Engineer: Let's start with the two chains. The target is a uracil-DNA glycosylase-like domain-containing protein from bacteria, and the binder is a nanobody. Residues are counted sequentially along each chain, not by an antibody numbering scheme.
Target sequence: MNKRSLYYLKAFGFEYFNDQRQIKHCNLSFKELNERIRACNLCYFSKLRKHSLMEKEAKNAKILIYQAFIDKEENESGEFFASKNKQEFLRLCKELLNLKEDEIYFSYMFKCFSNFKVDDQALKLCLPYFYNELEFVKAKIILCLGQEAFVSLGFENFQKYKGQYMRYNNALLLPSYDLEFLNKNPSFYVDFIEDIKKIKGYL
Starting design: QVQLQESGGGLVQAGGSLRLSCAASGSVSGIERMGWYRQAPGKQRELVAVIRSDITYYADSVKGRFTISRDNAKNTVYLQMDSLRPEDTAVYYCNAVVRSGYIYEYWGQGTQVTVSS

Predicted structure:
Amino acid sequence: MNKRSLYYLKAFGFEYFNDQRQIKHCNLSFKELNERIRACNLCYFSKLRKHSLMEKEAKNAKILIYQAFIDKEENESGEFFASKNKQEFLRLCKELLNLKEDEIYFSYMFKCFSNFKVDDQALKLCLPYFYNELEFVKAKIILCLGQEAFVSLGFENFQKYKGQYMRYNNALLLPSYDLEFLNKNPSFYVDFIEDIKKIKGYL
Amino acid sequence: QVQLQESGGGLVQAGGSLRLSCAASGSVSGIERMGWYRQAPGKQRELVAVIRSDITYYADSVKGRFTISRDNAKNTVYLQMDSLRPEDTAVYYCNAVVRSGYIYEYWGQGTQVTVSS
């Protein structure tokens, strides 16, 4: 994180907690965090988005779903699950895990549509929003979908660790395939279902 | 290394049935899933069916007509093909996915299935 980015984050009321690259907000409510994300212009992806995307409530989530990219349909509507792939995924989570919708919290690595591109500077500016979400969402399980999301949290070697639980702060993180990959590579669907079924034993 | 050997292909009339087999040998302990693909002349290879443990997936074009199954003791996957159509004519390839630090794919040589009208 460069010094300009650090000062910019301070101007939005974020505080640092151990390392200059870790930011913990003070006196922000979940609603205030949502409002800041909706109005955010810290990186150039704000010029590409039609809508930013964050959950409206912290929920009593048992599982947090962490994904890298908002898709085109979600960007256009401003609603989670605007695409058929995301609707099918939600249905699978409810059926396979016996979870209610308010027990599942969805988060994106980039809160703005990036046209499926990663930019390191944008990531450094946007990732602190996810850290702030974690202050409110105390899910025991994080389902981390795809390599980009996995690497963003400081992990390496997605292919080796896919389908295997890892420690992430006070939660267990399970890396699995992202939904766009599964759409293009349907043979991996059975691997994805196996990964989802593993979560049930930890709920 | 995993070696895959398909068998059971042949010529059959429309509406008929065939059962394909694929035996895996070599370093088979790491096989996570097995499946079947097919390639018709002039077309790209397409997924037919895949199995991992008790989880199966079928292409829409074969749902209700084809059944994939696996004998783990023999490291063999089967494709029961019923109600065959001329459109099912293709070379059928066995596929295995292995985890050994990384994910690797292995392919068989293929077996010809020809469905006459």
How does the starting design sit?

Analyst: Mostly against a target helix running from Pro186 to Lys197. In CDR1, the binder's Arg33 pairs with the target's Asp191, while binder Glu32 sits near that same acid, like charge facing like. In CDR2, Val50, Arg52, Ile55 and Tyr57 cover the helix, Arg52 also pairs with Asp191, and Asp54 pairs with target Lys197. Framework Tyr37 and Leu47 reach target Ser187. In CDR3, Arg99 hydrogen-bonds to the target's backbone around Gln159 and Lys160, and Tyr102 rests on target Asn157. All of this, like every effect we discuss, comes from computer models; no experiment has checked it.

Engineer: The first mutant has threonine in place of Val28, isoleucine in place of Glu32, leucine in place of Ile103 and glutamine in place of Glu105. Glu32 sits near target Asp191, Ile103 grazes target Gln159 and Tyr177, and the other two touch nothing steadily. Could these edits weaken the interaction with the target?

Analyst: Yes, they are predicted to weaken it, so the running best stays. The model finds no placement it trusts, so there are no new contacts to read. Isoleucine does remove the like charge near Asp191, but it offers that acid no polar partner, which may be part of the problem.

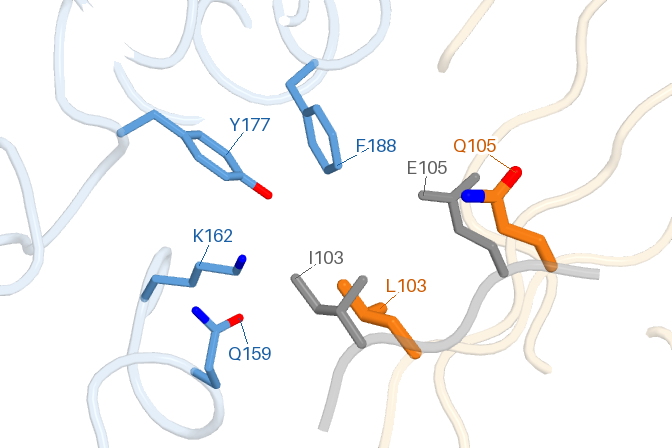
Leucine in place of Ile103 and glutamine in place of Glu105, near target Gln159, Lys162, Tyr177 and Phe188; old side chains gray, new ones orange, target residues blue. Only one of the repeated predictions is pictured each time, with dashes for its possible hydrogen bonds; the description keeps to bonds found in a majority of the models.

Engineer: I wonder if you could help me understand the effect of leucine in place of Ile55, with asparagine in place of Ile103, on how well the binder recognises the target. Ile55 lies against target Val190, Ile193 and Glu194; Ile103 only grazes the target.

Analyst: Recognition is predicted to suffer, and the running best is unchanged. Again the pose is too uncertain to describe. Leucine is as greasy as isoleucine, so loss of hydrophobicity at 55 can't be the reason; the contacts don't say which edit does the harm.

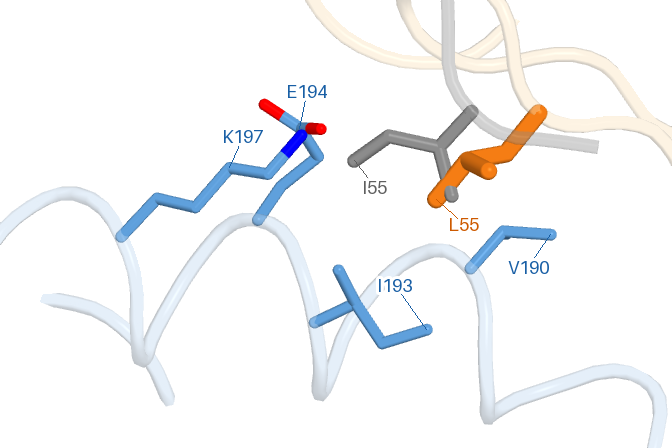
Leucine in place of Ile55, with target Val190, Ile193, Glu194 and Lys197.

Engineer: Next, glutamate in place of Arg33, phenylalanine in place of Val50, lysine in place of Ser53 and aspartate in place of Glu105. Arg33 packs on target Ser187 and Phe188 and pairs with Asp191; Val50 packs on Ser187 and Val190; Ser53 grazes Glu194; Glu105 has no steady contact. Does this make the binder stickier to the target?

Analyst: No, it is predicted to be far less sticky, and the running best holds. No dependable pose emerges. One likely contributor is Glu33, which would put a negative charge where a positive one had paired with target Asp191. The other three edits can't be judged separately.

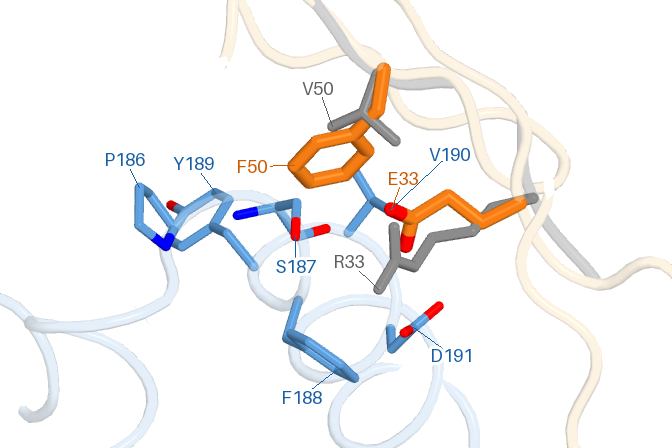
Glutamate in place of Arg33 and phenylalanine in place of Val50, laid onto the earlier design's pose, with target Pro186, Ser187, Phe188, Tyr189, Val190 and Asp191.

Engineer: Take lysine in place of Arg33, threonine in place of Val50, methionine in place of Ile55 and histidine in place of Arg99. The first three old residues cover the helix, as before. Arg99 bonds to the target's backbone but sits close to target Lys162. Could that weaken the interaction?

Analyst: Yes, the models expect it to be much weaker, so nothing is carried forward. The new contacts can't be resolved. Lys33 keeps the positive charge facing Asp191, so charge at 33 evidently isn't enough to rescue this combination.

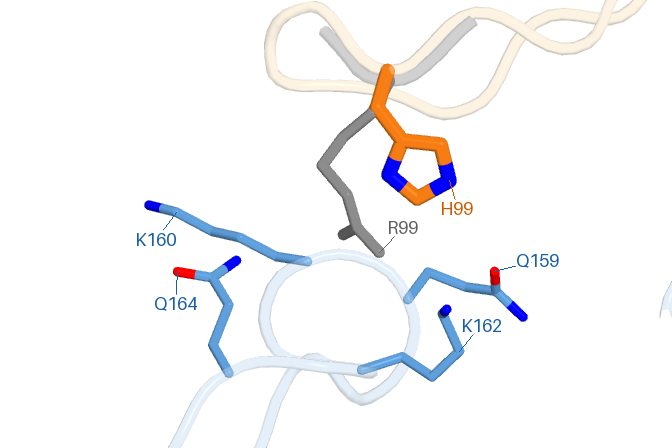
Histidine in place of Arg99, laid onto the earlier design's pose, with target Gln159, Lys160, Lys162 and Gln164.

Engineer: And the effect on recognition of phenylalanine in place of Ile55 with tyrosine in place of Gly101? Ile55 packs on target Val190, Ile193 and Glu194, while Gly101 brushes target Gln159 and Lys160.

Analyst: Recognition is predicted to suffer badly; the running best remains. The modelled complex isn't reliable enough to give contacts. Both edits add a large aromatic ring, and bulk may be hard to fit at either place, though the pair doesn't show which matters.

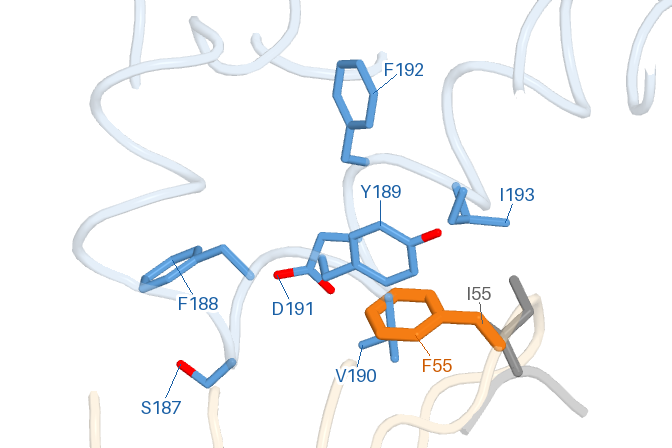
Phenylalanine in place of Ile55, laid onto the earlier design's pose, with target Ser187, Phe188, Tyr189, Val190, Asp191, Phe192 and Ile193.

Engineer: Does histidine in place of Val50, along with threonine in place of Gly101, make this binder stickier? Val50 packs on target Ser187 and Val190, and Gly101 has only its light touch on Gln159 and Lys160.

Analyst: No, much less sticky by prediction, and the running best stands. The interface can't be read with confidence. Histidine is larger and more polar than valine, which plausibly suits the spot beside Val190 poorly, but Thr101 may share the blame.

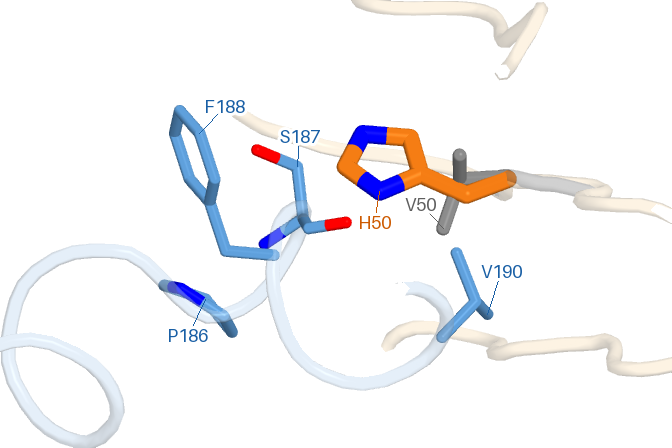
Histidine in place of Val50, laid onto the earlier design's pose, with target Pro186, Ser187, Phe188 and Val190.

Engineer: Now phenylalanine in place of Ile55 together with tryptophan in place of Tyr57. Ile55 has the helix contacts we know, and Tyr57 packs on target Pro186 and Tyr189. Could this weaken the interaction?

Analyst: Yes, a large loss is predicted, and neither edit is kept. The model commits to no clear arrangement. Both new side chains are bigger than the old ones, so crowding is a reasonable guess, but only a guess.

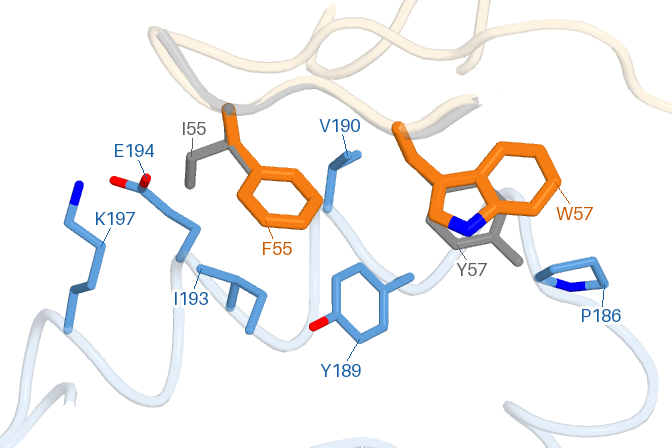
Phenylalanine in place of Ile55 and tryptophan in place of Tyr57, laid onto the earlier design's pose, with target Pro186, Tyr189, Val190, Ile193, Glu194 and Lys197.

Engineer: What happens to recognition with glutamine in place of Arg33 and leucine in place of Arg52? Both arginines pair with target Asp191, and Arg52 also packs on Val190 and Glu194, with target Lys162 not far off.

Analyst: It is predicted to be far poorer, so the running best keeps both arginines. No replacement contacts can be trusted. The mutant gives up both positive charges facing Asp191 at once, which is probably costly.

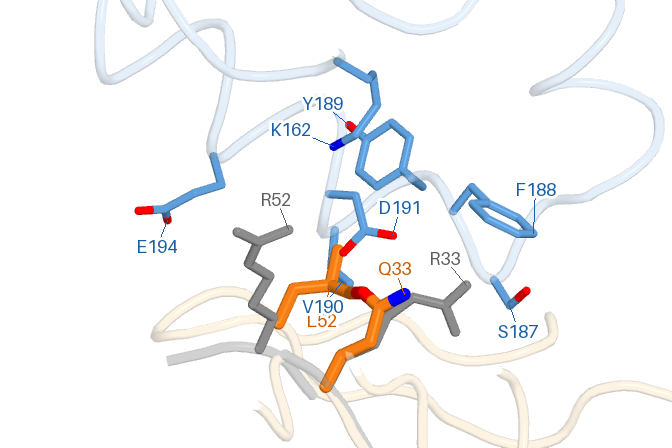
Leucine in place of Arg52 and glutamine in place of Arg33, laid onto the earlier design's pose, with target Lys162, Ser187, Phe188, Tyr189, Val190, Asp191 and Glu194.

Engineer: Does alanine in place of Val50, with aspartate in place of Tyr102, make the binder stickier? Val50 packs on target Ser187 and Val190; Tyr102 packs on target Asn157.

Analyst: No, about equally sticky by prediction, and the running best is left as it was. Here the contacts are visible. Ala50 still packs on Ser187 but loses Val190, as expected of a smaller side chain, and Asp102 has no steady contact. Elsewhere, Tyr57 lets go of Pro186 while Arg52 gains a salt bridge with target Glu194, which may offset the losses.

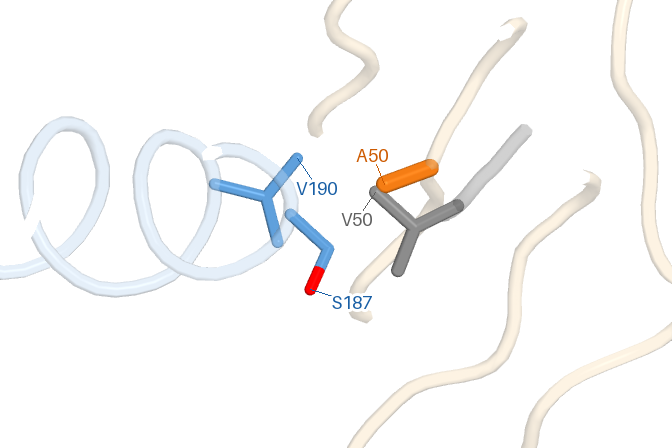
Alanine in place of Val50, with target Ser187 and Val190.

Engineer: Consider threonine in place of Ser53, isoleucine in place of Tyr102, leucine in place of Ile103 and lysine in place of Glu105. Ser53 and Ile103 graze the target, Tyr102 packs on Asn157, and Glu105 touches nothing steadily. Could this weaken the interaction?

Analyst: Yes, by a wide margin in the predictions, so the running best stays. The pose is unreliable, and the old contacts are too light to explain so large a drop. The cause is open.

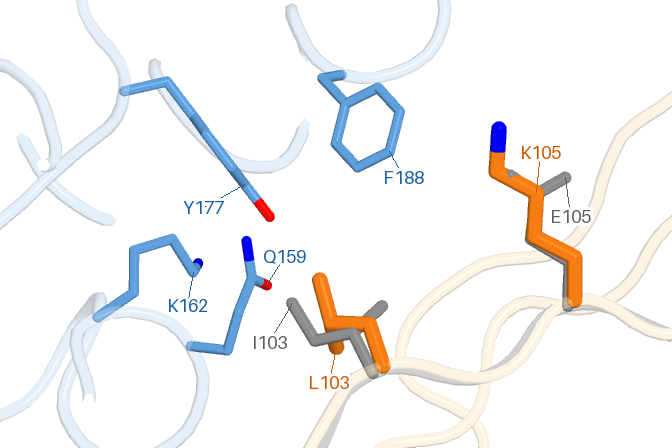
Leucine in place of Ile103 and lysine in place of Glu105, laid onto the earlier design's pose, with target Gln159, Lys162, Tyr177 and Phe188.

Engineer: How is recognition affected by serine in place of Gly30 and histidine in place of Arg33? Gly30 has no steady contact; Arg33 packs on target Ser187 and Phe188 and pairs with Asp191.

Analyst: Recognition is predicted to improve, and both edits join the running best. His33 still packs on Ser187 and Phe188, adds Val190, and hydrogen-bonds to Asp191. Binder Val97 now reaches Phe188 too. Histidine probably suits this spot by pairing a flat ring with a polar edge. Ser30 touches nothing steadily, so its share is unknown.

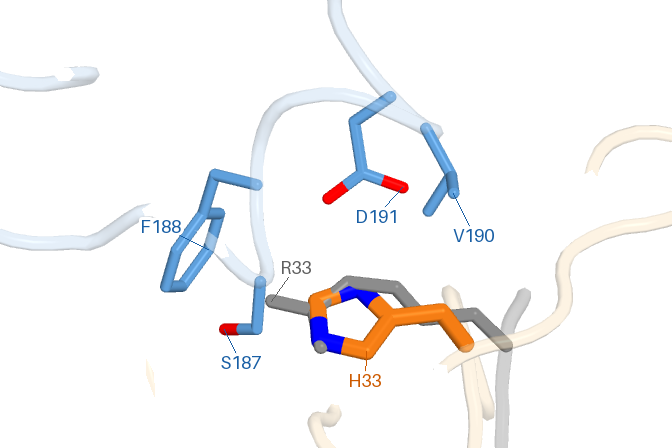
Histidine in place of Arg33, with target Ser187, Phe188, Val190 and Asp191.

Engineer: On that new background, does arginine in place of Ser53, with threonine in place of Val98, make the binder stickier? Neither old residue now has a steady contact.

Analyst: Yes, stickier by prediction, and both edits are carried forward. Arg53 forms a salt bridge with target Glu194, an attraction of opposite charges that likely helps. Arg52 also no longer sits close to target Lys162. Thr98 makes no steady contact.

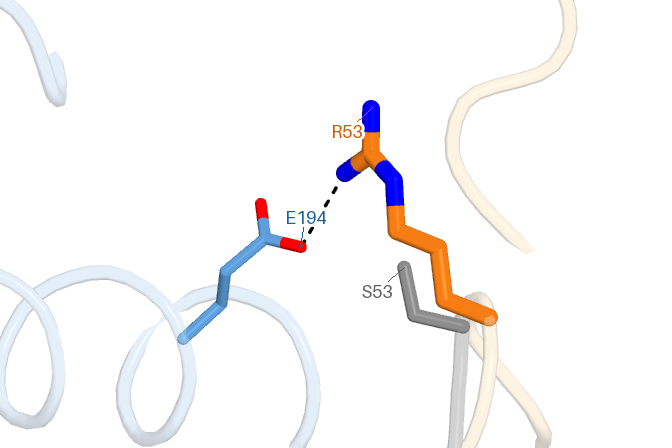
Arginine in place of Ser53, with target Glu194.

Engineer: Next come arginine in place of Ile55, lysine in place of Tyr57, leucine in place of Gly101 and proline in place of Ile103. Ile55 packs on Val190, Ile193 and Glu194; Tyr57 on Tyr189; Gly101 grazes Gln159; and Ile103 now packs on target Gln159, Phe181 and Phe188. Could they weaken the interaction?

Analyst: Yes, a severe weakening is predicted, and the running best is untouched. No new contact can be assigned. Replacing Ile55 and Tyr57 with charged side chains probably sacrifices packing on the helix, though four edits at once hide their separate effects.

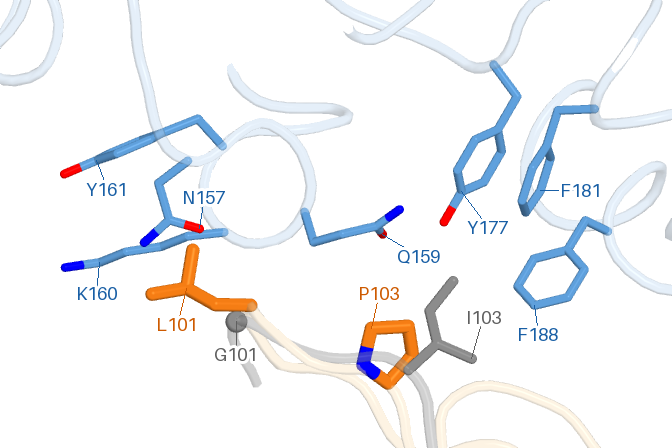
Proline in place of Ile103 and leucine in place of Gly101, laid onto the earlier design's pose, with target Asn157, Gln159, Lys160, Tyr161, Tyr177, Phe181 and Phe188.

Engineer: What about recognition with glutamine in place of Glu32, tyrosine in place of Arg99, aspartate in place of Ser100 and leucine in place of Ile103? Glu32 faces target Asp191, Arg99 bonds to the backbone of Gln159 but crowds Lys162, Ser100 is idle, and Ile103 packs as just described.

Analyst: It is predicted to improve, and all four edits enter the running best. Gln32 packs on and hydrogen-bonds to Asp191. Tyr99 packs on Gln159 and bonds to the backbone of Lys160. Leu103 keeps Gln159 and Phe188 but loses Phe181; Asp100 has no steady contact. Removing two like-charge clashes, at 32 and 99, is the likeliest benefit.

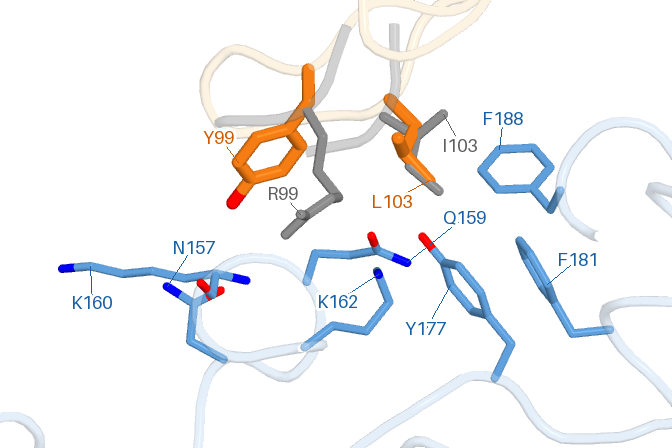
Tyrosine in place of Arg99 and leucine in place of Ile103, with target Asn157, Gln159, Lys160, Lys162, Tyr177, Phe181 and Phe188.

Engineer: Does leucine in place of Ile51, with arginine in place of Tyr57, make it stickier? Ile51 barely meets target Val190, and Tyr57 packs on target Tyr189.

Analyst: No, far less sticky by prediction, so the running best stands. The pose can't be trusted. Arg57 gives up an aromatic ring beside Tyr189, a plausible cost, but Leu51 isn't tested apart from it.

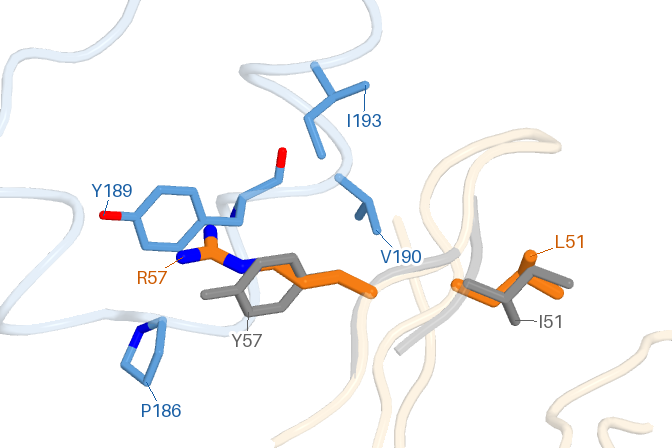
Arginine in place of Tyr57 and leucine in place of Ile51, laid onto the earlier design's pose, with target Pro186, Tyr189, Val190 and Ile193.

Engineer: Which design is the overall best?

Analyst: The mutant carrying Ser30, Gln32, His33, Arg53, Thr98, Tyr99, Asp100 and Leu103. It is predicted to be far better than the start, with moderate confidence in its interface.
Final design: QVQLQESGGGLVQAGGSLRLSCAASGSVSSIQHMGWYRQAPGKQRELVAVIRRDITYYADSVKGRFTISRDNAKNTVYLQMDSLRPEDTAVYYCNAVTYDGYLYEYWGQGTQVTVSS

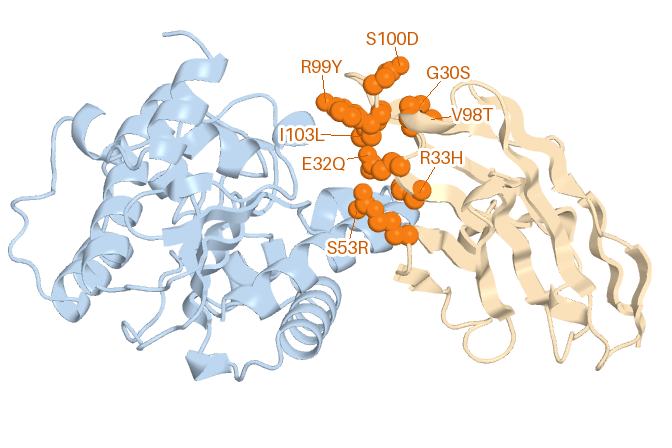
The whole final complex, target pale blue and binder pale orange, with side chains that differ from the start as orange spheres.

Engineer: So what does this target want from a binder?

Analyst: The predictions favor a greasy, snug centre with polar partners around it. Ile55 and Tyr57 cover the helix, and every mutant replacing either one falls, though always alongside other edits. At 50, a small hydrophobic side chain looks best: valine is kept, alanine roughly holds level in its pair, and the mutants with phenylalanine, threonine or histidine drop sharply.

Around target Asp191 and Glu194, the predictions favor neutral hydrogen-bonding side chains at 32 and 33, glutamine and histidine, with arginines at 52 and 53. Positive charge alone is no guarantee: the mutants with Lys33 and Lys53 both fail, in mixed company.

Near target Gln159 and Lys160, tyrosine at 99 looks better suited than arginine, which sits close to Lys162. Leucine at 103 appears in failures as well as in the final design, so its value depends on its surroundings. Gly101 is best left alone, since every mutant that fills it does badly, again never in isolation.

What to avoid, then, is acid facing Asp191, extra positive charge beside Lys162, and bulk or charge in place of the greasy contacts on the helix.